# Nanobody mutations at a tick lipocalin interface

The target is a lipocalin from the tick genus Rhipicephalus, or possibly one domain of that protein. Its binding site combines two neighbouring strands and the turn between them, an adjacent loop, and a partly helical stretch near the C-terminus.

Target sequence: MGDKWLYYILLLSVCYSMVDCLPTLIRKTYDIQKFVWTKSLIWTYNTTRRGHEICKVDKMKYINHTTIIYHHYAFKQYGTKVAYTVVGQFYNDRKDLMVARVPGYKIKEELIYYNHERKCAVIRVTTPFIGGFQTFDLRVWDSHLKLGPAPECVRKFSKKEKNGHVIYSERCRHIHESKQQMPSPLQQKQQG

The binder is a 121-residue nanobody (VHH), starting from: QVQLVESGGGMVQPGGSLRLSCAASGFTDDTIFMSWVRRAPGKGPEWVSYIFVDGGSTDYADSVKGRFTISRDNAKNTLYLQMNSLKPEDTALYYCARGSMLSGGDAVNIWGQGTQVTVSS

Predicted structure:
């Protein structure tokens, strides 16, 4: 008779007591495997990470339901090109999560928004520091990059952090080209 | 041949301003971005700022954000760094650097010789 109205009041009062309850009630859980399972290059178009890399792109080499292996290419902001192999692990109980092993440490990558039609995503990246340092990436498949990232992906990215910046340019597009194989164990840039 | 020549350094009091210039000779279409990098006495290189040559997207190190502004004049092929509210810890040799890539993906890394900035009372 009035029971549904009472349920809504009770739900609203519980959500009011819990600051993040409303986002939890409407939050969609995404599957990061669906985003990264591609032979298309994946560009990081925007990021909130400062002083790290530009022209950042990933090329998948191997993927199954537990593991991804990809080659990572970027410029350091000094102008040095870097290339290395990343091993990512997937988790059945956290489909939005990938833990990626990069040289020297692990990072967490959490898919917080994915637009399947336009092949763009917002990724929360946690780098190890005291308490975990978090940044956000807007990433796009190369195959869907011609018009730039979809406006909805840009909007979702901007809601997470207002201080993002573009790290992609059309002049980046050759960085993955294979004359520079994955680094041998002793291959590194030395200052003269 | 491509060369980068920095100028505009000097001595300035804390709170002062300087404008650095980096003239690039030997223009090429393979430039992706340009950067300012500094080396303080007894320290390794510290990235300061970059700018893409297409579209002008920029970023800054946290230590200079809000005080320094990078810009580029495409017509003059010149990179600038406007430095305001200078602090003694900004004392360093400032280098201009160019990030470029040949066809086939080979990176080319070119630095200037630097211009000295000294902030002292």
């Amino acid at each position: 008779m009035g029971d549904k109205w009472l349920y809504y009041i009770l739900l609203l009062s519980v959500c009011y007591s819990m600051v993040d309850c409303l986002p939890t009630l409407i939050r969609k859980t995404y599957d990061i495997q669906k985003f990264v399972w591609t032979k298309s290059l994946i560009w990081t178009y925007n990021t909130t990470r400062r002083g790290h890399e530009i022209c950042k792109v990933d090329k998948m080499k191997y993927i199954n339901h537990t593991t991804i292996i990809y080659h990572h290419y970027a410029f350091k902001q000094y102008g040095t090109k870097v290339a290395y192999t990343v091993v990512g692990q997937f988790y059945n109980d956290r489909k939005d999560l990938m833990v990626a092993r990069v040289p020297g440490y692990k990072i967490k990558e959490e898919l917080i928004y994915y637009n399947h039609e336009r092949k763009c995503a917002v990724i929360r990246v946690t780098t190890p520091f005291i308490g975990g340092f978090q940044t956000f990436d807007l990433r796009v498949w190369d195959s869907h990059l011609k018009l730039g990232p979809a406006p909805e992906c840009v909007r979702k990215f901007s809601k997470k952090e207002k201080n993002g910046h573009v790290i992609y340019s059309e002049r980046c597009r050759h960085i993955h080209e294979s004359k520079q194989q994955m680094p041998s164990p002793l291959q590194q840039k030395q200052q003269g | 041949q491509v060369q980068l020549v920095e100028s505009g350094g000097g001595m300035v009091q804390p709170g002062g301003s300087l404008r650095l210039s980096c003239a690039a000779s030997g223009f090429t279409d393979d430039t992706i971005f340009m950067s300012w990098v500094r080396r303080a006495p007894g320290k390794g290189p510290e990235w300061v700022s970059y700018i893409f040559v297409d579209g002008g997207s920029t970023d800054y190190a946290d230590s200079v954000k809000g005080r320094f502004t990078i810009s580029r004049d495409n017509a003059k092929n010149t990179l600038y760094l406007q430095m305001n509210s200078l602090k003694p810890e900004d004392t360093a040799l400032y280098y201009c650097a160019r990030g470029s890539m040949l066809s086939g993906g080979d990176a080319v890394n070119i630095w200037g010789q630097g211009t000295q900035v000294t902030v002292s009372s």

Residues are numbered sequentially along each chain, not by an antibody scheme. All structures and binding changes here are computed predictions, not measurements. Each round mutates the best design so far, called the parent, and is compared with it.

## CDR3 and the contacts around target Arg171

Round 1 makes L102G in CDR3, where the binder's leucine has no persistent target contact. For this variant, we'd expect binding on par with the parent's. Glycine finds no partner either, and some contacts elsewhere drop out, including the salt bridge from binder Asp54 to target Arg171. The leucine side chain appears dispensable, but the mutation is not carried forward.

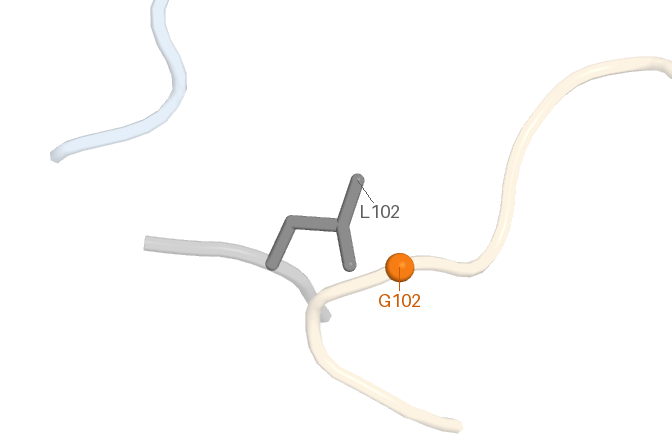
L102G, with the old binder laid onto the new pose, the old side chain gray and the new residue orange; target residues, blue when shown, are too distant to appear. Only one of the repeated predictions is pictured each time, with dashes for its possible hydrogen bonds; only those that persist from model to model count as bonds in the text.

Round 2 makes D54T in CDR2. The aspartate hydrogen-bonds to target Ser169 and lies against target Arg171, forming a salt bridge. Predicted consequence of D54T: weakened binding. The variant cannot be placed reliably on the target, so its contacts are unknown. A branched, neutral threonine may be a poor substitute for the carboxylate.

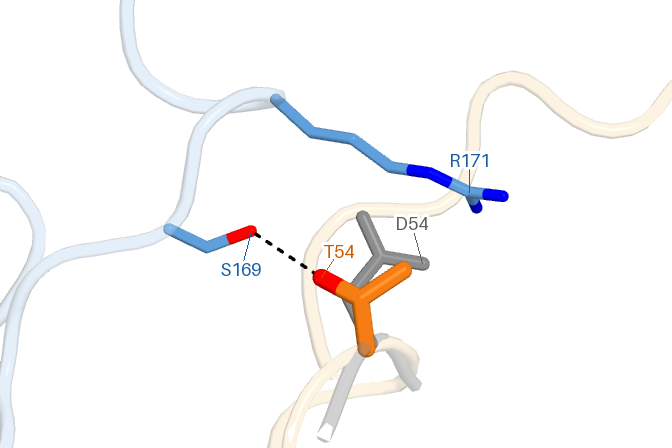
D54T with target Ser169 and Arg171.

Round 3 makes T58N, at a CDR2 threonine that only grazes target His165. With T58N, computed binding comes out about equal to the parent's. Asparagine makes no lasting contact, while binder Ser57 gains contact with target Val166. The Asp54 salt bridge to target Arg171 is again among the losses, which suggests it is not essential. The parent stays.

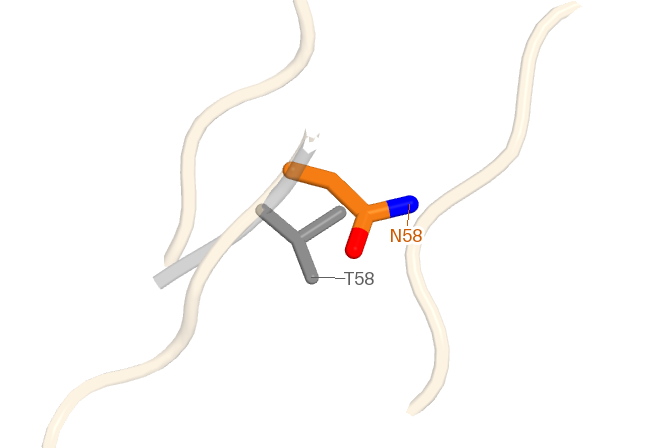
T58N, with no target residue near enough to draw.

Round 4 makes V53D, replacing a CDR2 valine that rests against target Arg171. The prediction is that V53D may render the binder far less potent at binding than the parent. No dependable pose emerges. Although aspartate could in principle pair with arginine, this spot probably needs nonpolar contact with the arginine's carbon chain.

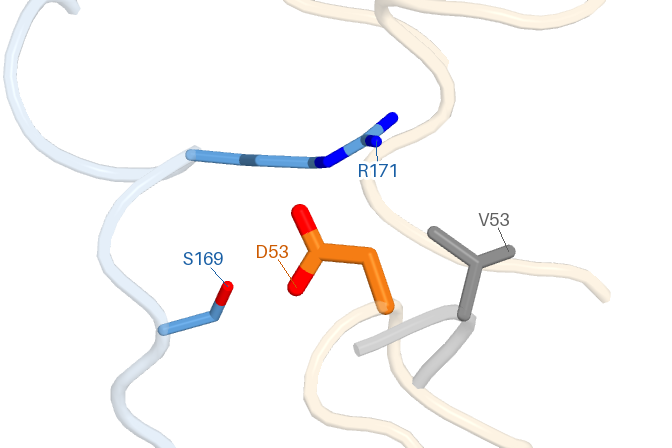
V53D laid onto the parent's pose, with target Ser169 and Arg171.

Round 5 combines I32D and D54S. Ile32 in CDR1 touches target Phe75 and Arg171, while binder Asp54 engages target Ser169 and Arg171. The double substitution greatly reduces predicted affinity for the target. The bound arrangement is uncertain. Burying a charge beside the phenylalanine ring could be costly, as could losing the carboxylate at 54, but this round cannot separate the two.

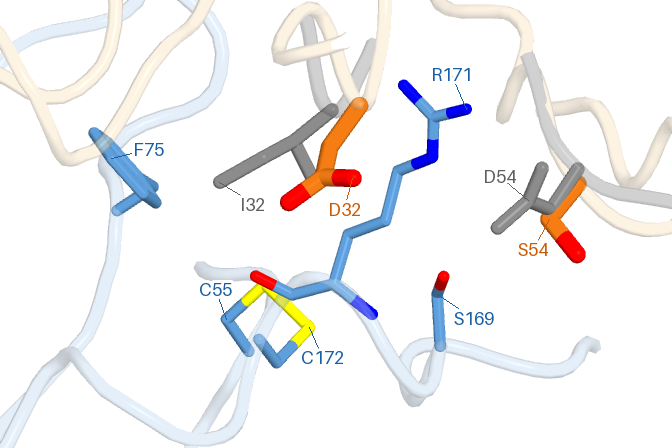
I32D and D54S laid onto the parent's pose, with target Cys55, Phe75, Ser169, Arg171 and Cys172.

## CDR3 around target Phe75 and Tyr78

Round 6 makes S100T, at a binder serine in marginal contact with target Phe75. Summed up in a word, the prediction for S100T is worse. The modelled pose is too uncertain to read contacts from. One possibility is that threonine's extra methyl group crowds the base of CDR3.

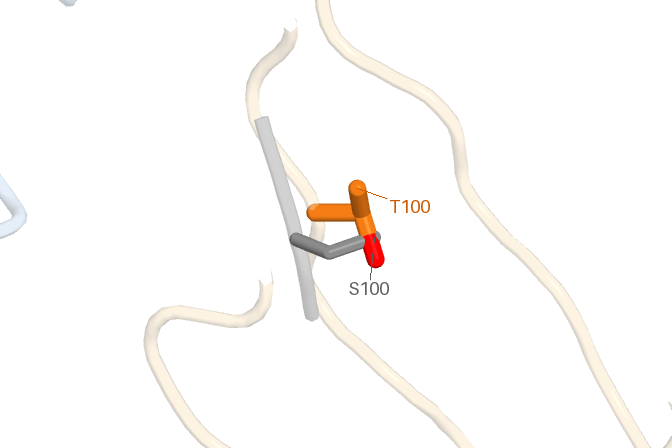
S100T, with no target residue within drawing distance.

Round 7 makes M101V. The binder's methionine lies against target Phe75, Cys172, His174 and Ile175. For the M101V variant, we'd expect binding to be much stronger than the parent's. Valine keeps these partners except Cys172. Binder Ile32 now reaches target Cys55 and Cys172, and binder Ser57 meets target Val166, although binder Ser35 loses its hydrogen bond to the target's Gln77 backbone. A compact, less flexible side chain probably fits this largely nonpolar patch while letting CDR1 settle closer. This variant becomes the parent.

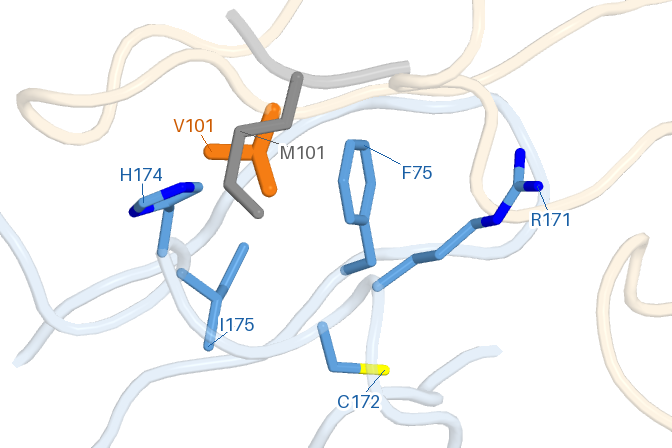
M101V with target Phe75, Arg171, Cys172, His174 and Ile175.

Round 8 makes N109P. In the parent, this asparagine hydrogen-bonds to the backbone of target Tyr78 and touches target Gly79. Modelled consequence of N109P: greatly weakened binding. Proline leans on Tyr78 but cannot donate a hydrogen bond. Binder Ser35 regains its bond, while binder Ile32, Asp54 and Ser57 lose interactions. The missing bond and a constrained backbone may together shift how the nanobody sits.

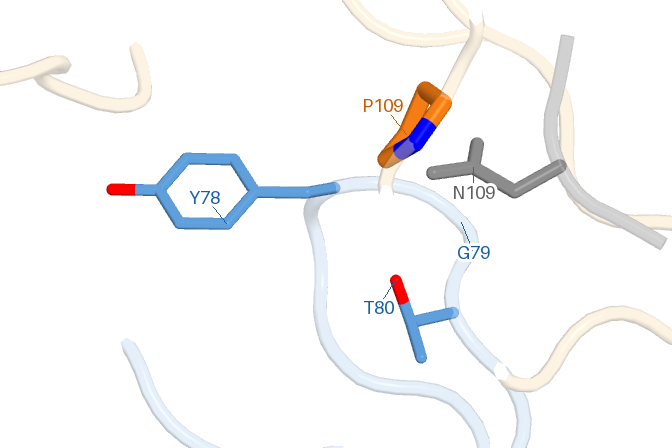
N109P, with the old binder laid onto the new pose, beside target Tyr78, Gly79 and Thr80.

## CDR2 along target Arg50 and His165 to Ser169

Round 9 makes D59I, at a binder aspartate that forms a salt bridge with target Arg50. With D59I, predicted binding comes out far weaker than for the parent. Isoleucine touches target His165 but cannot pair with the arginine. Binder Ser57 also lets go of target Val166, and binder Asp54 loses its salt bridge. A negative charge seems valuable here, perhaps especially because binder Lys65 also lies near Arg50.

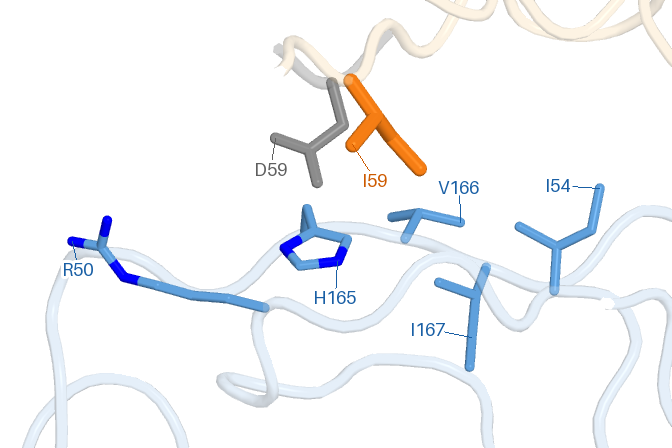
D59I with target Arg50, Ile54, His165, Val166 and Ile167.

Round 10 makes F52L. The binder's phenylalanine contacts target Ile54, Ile167, Tyr168 and Ser169. By the computed ranking, F52L may make the binder more potent at binding than the parent. Leucine sits against target Val166 and Ile167. Its footprint is narrower, so the gain plausibly reflects a better shape match to these aliphatic side chains. F52L joins M101V in the parent.

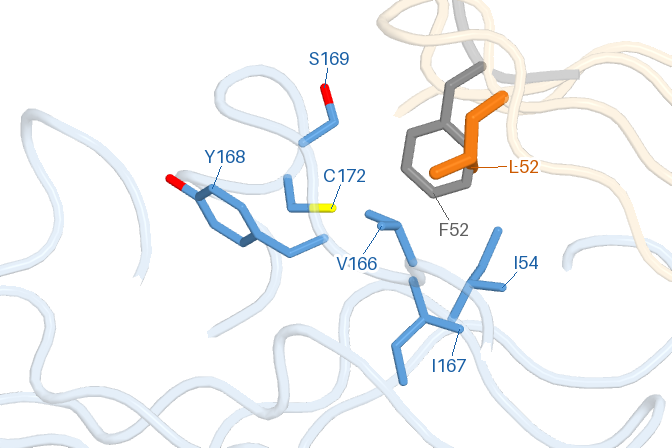
F52L with target Ile54, Val166, Ile167, Tyr168, Ser169 and Cys172.

## The loops facing the target's C-terminal stretch

Round 11 makes I32E. The binder's isoleucine now nestles among target Cys55, Phe75, Arg171 and Cys172. The I32E substitution sharply reduces predicted affinity for the target. The variant has no reliable placement. Glutamate would have to shed water to enter this mostly hydrophobic patch, a cost the nearby arginine apparently cannot repay. That reading also fits the variant containing I32D.

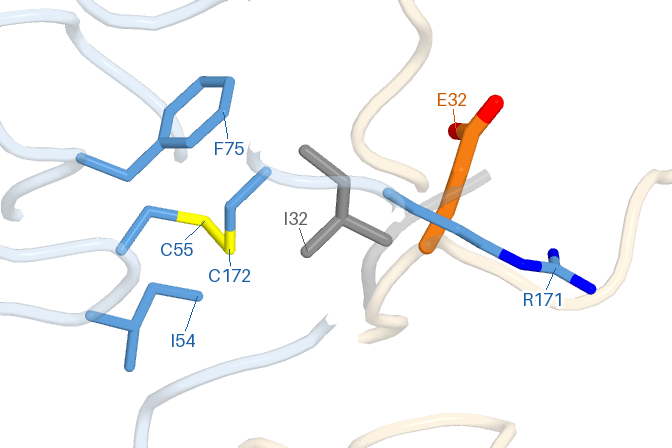
I32E laid onto the parent's pose, with target Ile54, Cys55, Phe75, Arg171 and Cys172.

Round 12 makes S103G, at a CDR3 serine that rests on target His174. In a word, the expected result is worse, and by a wide margin. Glycine only brushes target Glu177. Removing the side chain gives up the histidine contact and may leave the loop too flexible, since the next two binder residues are already glycines.

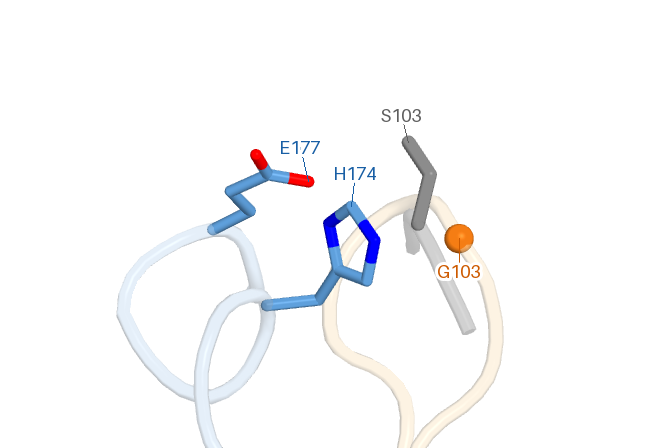
S103G with target His174 and Glu177.

Round 13 combines D54G and G104E. Binder Asp54 bonds to target Ser169 and Arg171, and the backbone of binder Gly104 hydrogen-bonds to target Glu177. For this variant, we'd expect binding to be far weaker than the parent's. Gly54 holds no stable contact, while Glu104 trades the backbone bond for contact and a salt bridge with target Lys179. Either mutation could be responsible, and the new charge pair is evidently not enough to compensate.

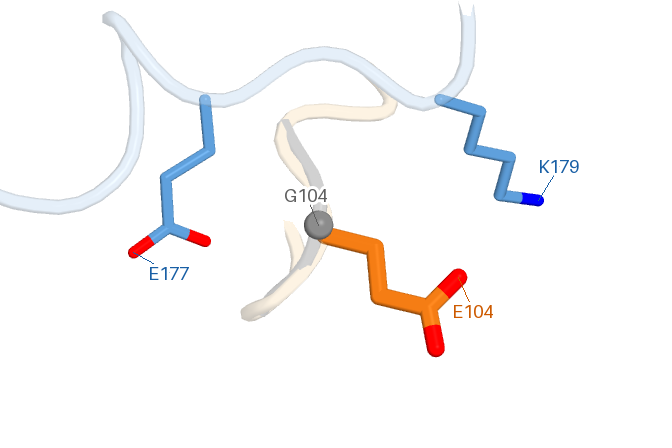
G104E with target Glu177 and Lys179.

Round 14 makes S103I, again at the binder serine beside target His174. Predicted consequence of S103I: severely weakened binding. Isoleucine still touches His174, so the contacts do not explain the drop. Taken with S103G, the result suggests that serine's small size and hydroxyl group suit this loop.

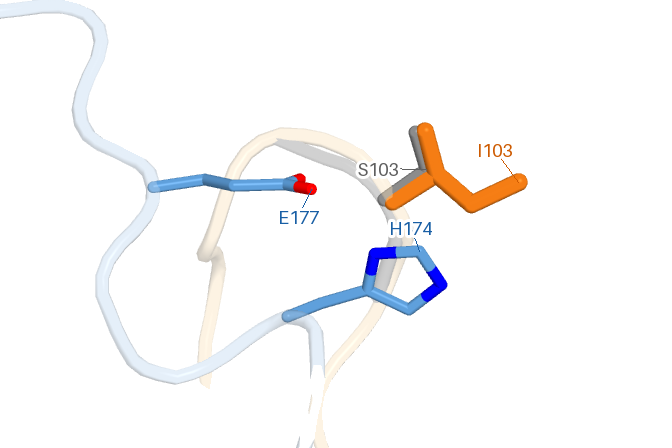
S103I with target His174 and Glu177.

Round 15 combines D29Q in CDR1 with G55T in CDR2. Asp29 hydrogen-bonds through its backbone to target Arg171, and Gly55 has no regular partner. With both mutations, modelled binding comes out stronger than for the parent. Gln29 keeps the backbone bond, and Thr55 just reaches target Tyr168. Binder Tyr50 gains contact with target Gln77, while binder Asp54 parts from Arg171. A small repositioning of the loops may be the cause, but neither mutation can be credited alone. Both are carried forward.

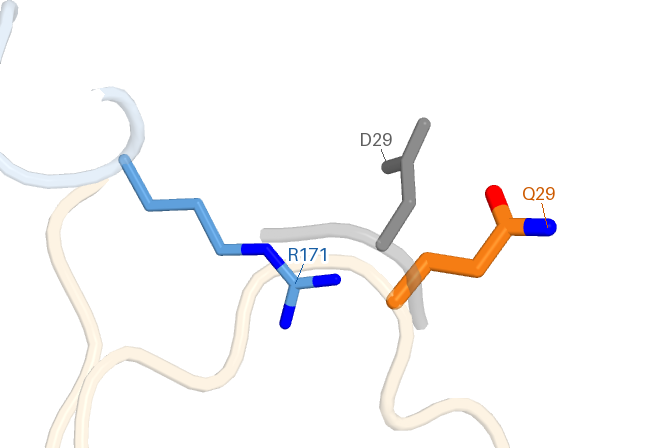
D29Q with target Arg171.

Round 16 makes D54S alone. In this parent, the aspartate touches and hydrogen-bonds to target Ser169. D54S is predicted to leave the binder far less potent at binding than the parent. Serine keeps the hydrogen bond, but binder Ser35 and Tyr50 both lose their hold on target Gln77. The parent already lacks the Arg171 salt bridge, so its loss cannot be the reason. Aspartate's shape or longer-range charge effects may help position the binder.

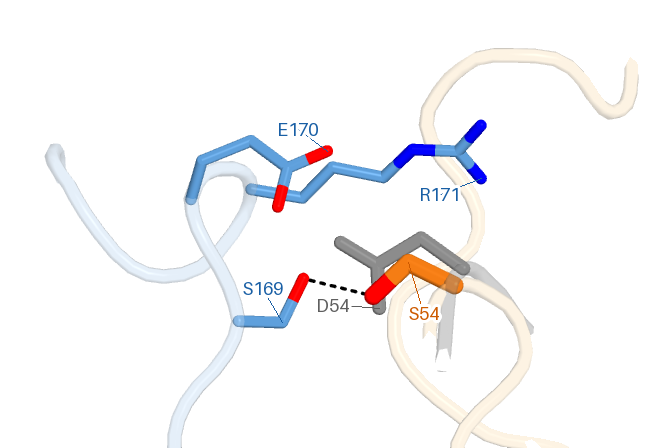
D54S with target Ser169, Glu170 and Arg171.

## The whole interface

The best design comes from round 15 and carries D29Q, F52L, G55T and M101V. It is predicted to bind far more strongly than the starting design, and its interface is modelled with confidence.

Final sequence: QVQLVESGGGMVQPGGSLRLSCAASGFTQDTIFMSWVRRAPGKGPEWVSYILVDTGSTDYADSVKGRFTISRDNAKNTLYLQMNSLKPEDTALYYCARGSVLSGGDAVNIWGQGTQVTVSS

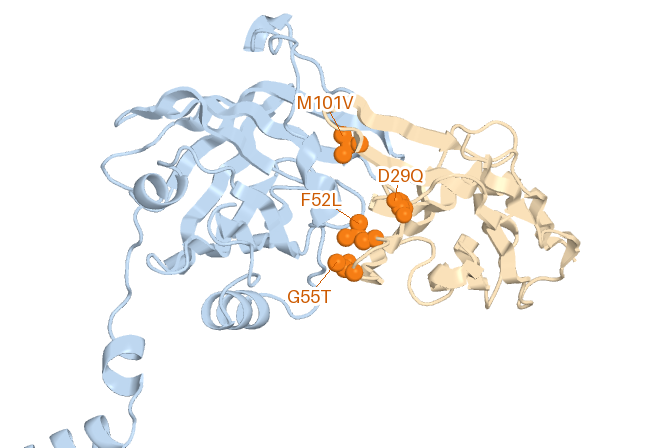
The final complex, with the target pale blue, the binder pale orange and side chains that differ from the start as orange spheres.

The predictions favor compact aliphatic side chains on the target's nonpolar surfaces: binder Ile32 and Val101 around target Phe75, Leu52 against target Val166 and Ile167, and valine at 53. Binder Phe33, Trp47 and Tyr50 add aromatic contacts around target Gln77, though no round tests them.

Among polar positions, the predictions favor Asp59 opposite target Arg50, Asp54 at target Ser169, Ser103 beside target His174, and Asn109 bonded to the target's Tyr78 backbone. Binder Gln29 and Thr55 are supported only as a pair, and positions 58 and 102 each tolerate the one replacement tried.

They argue against acidic residues at binder positions 32 and 53, giving up aspartate at 54 or 59, threonine at 100, glycine or isoleucine at 103, and proline at 109.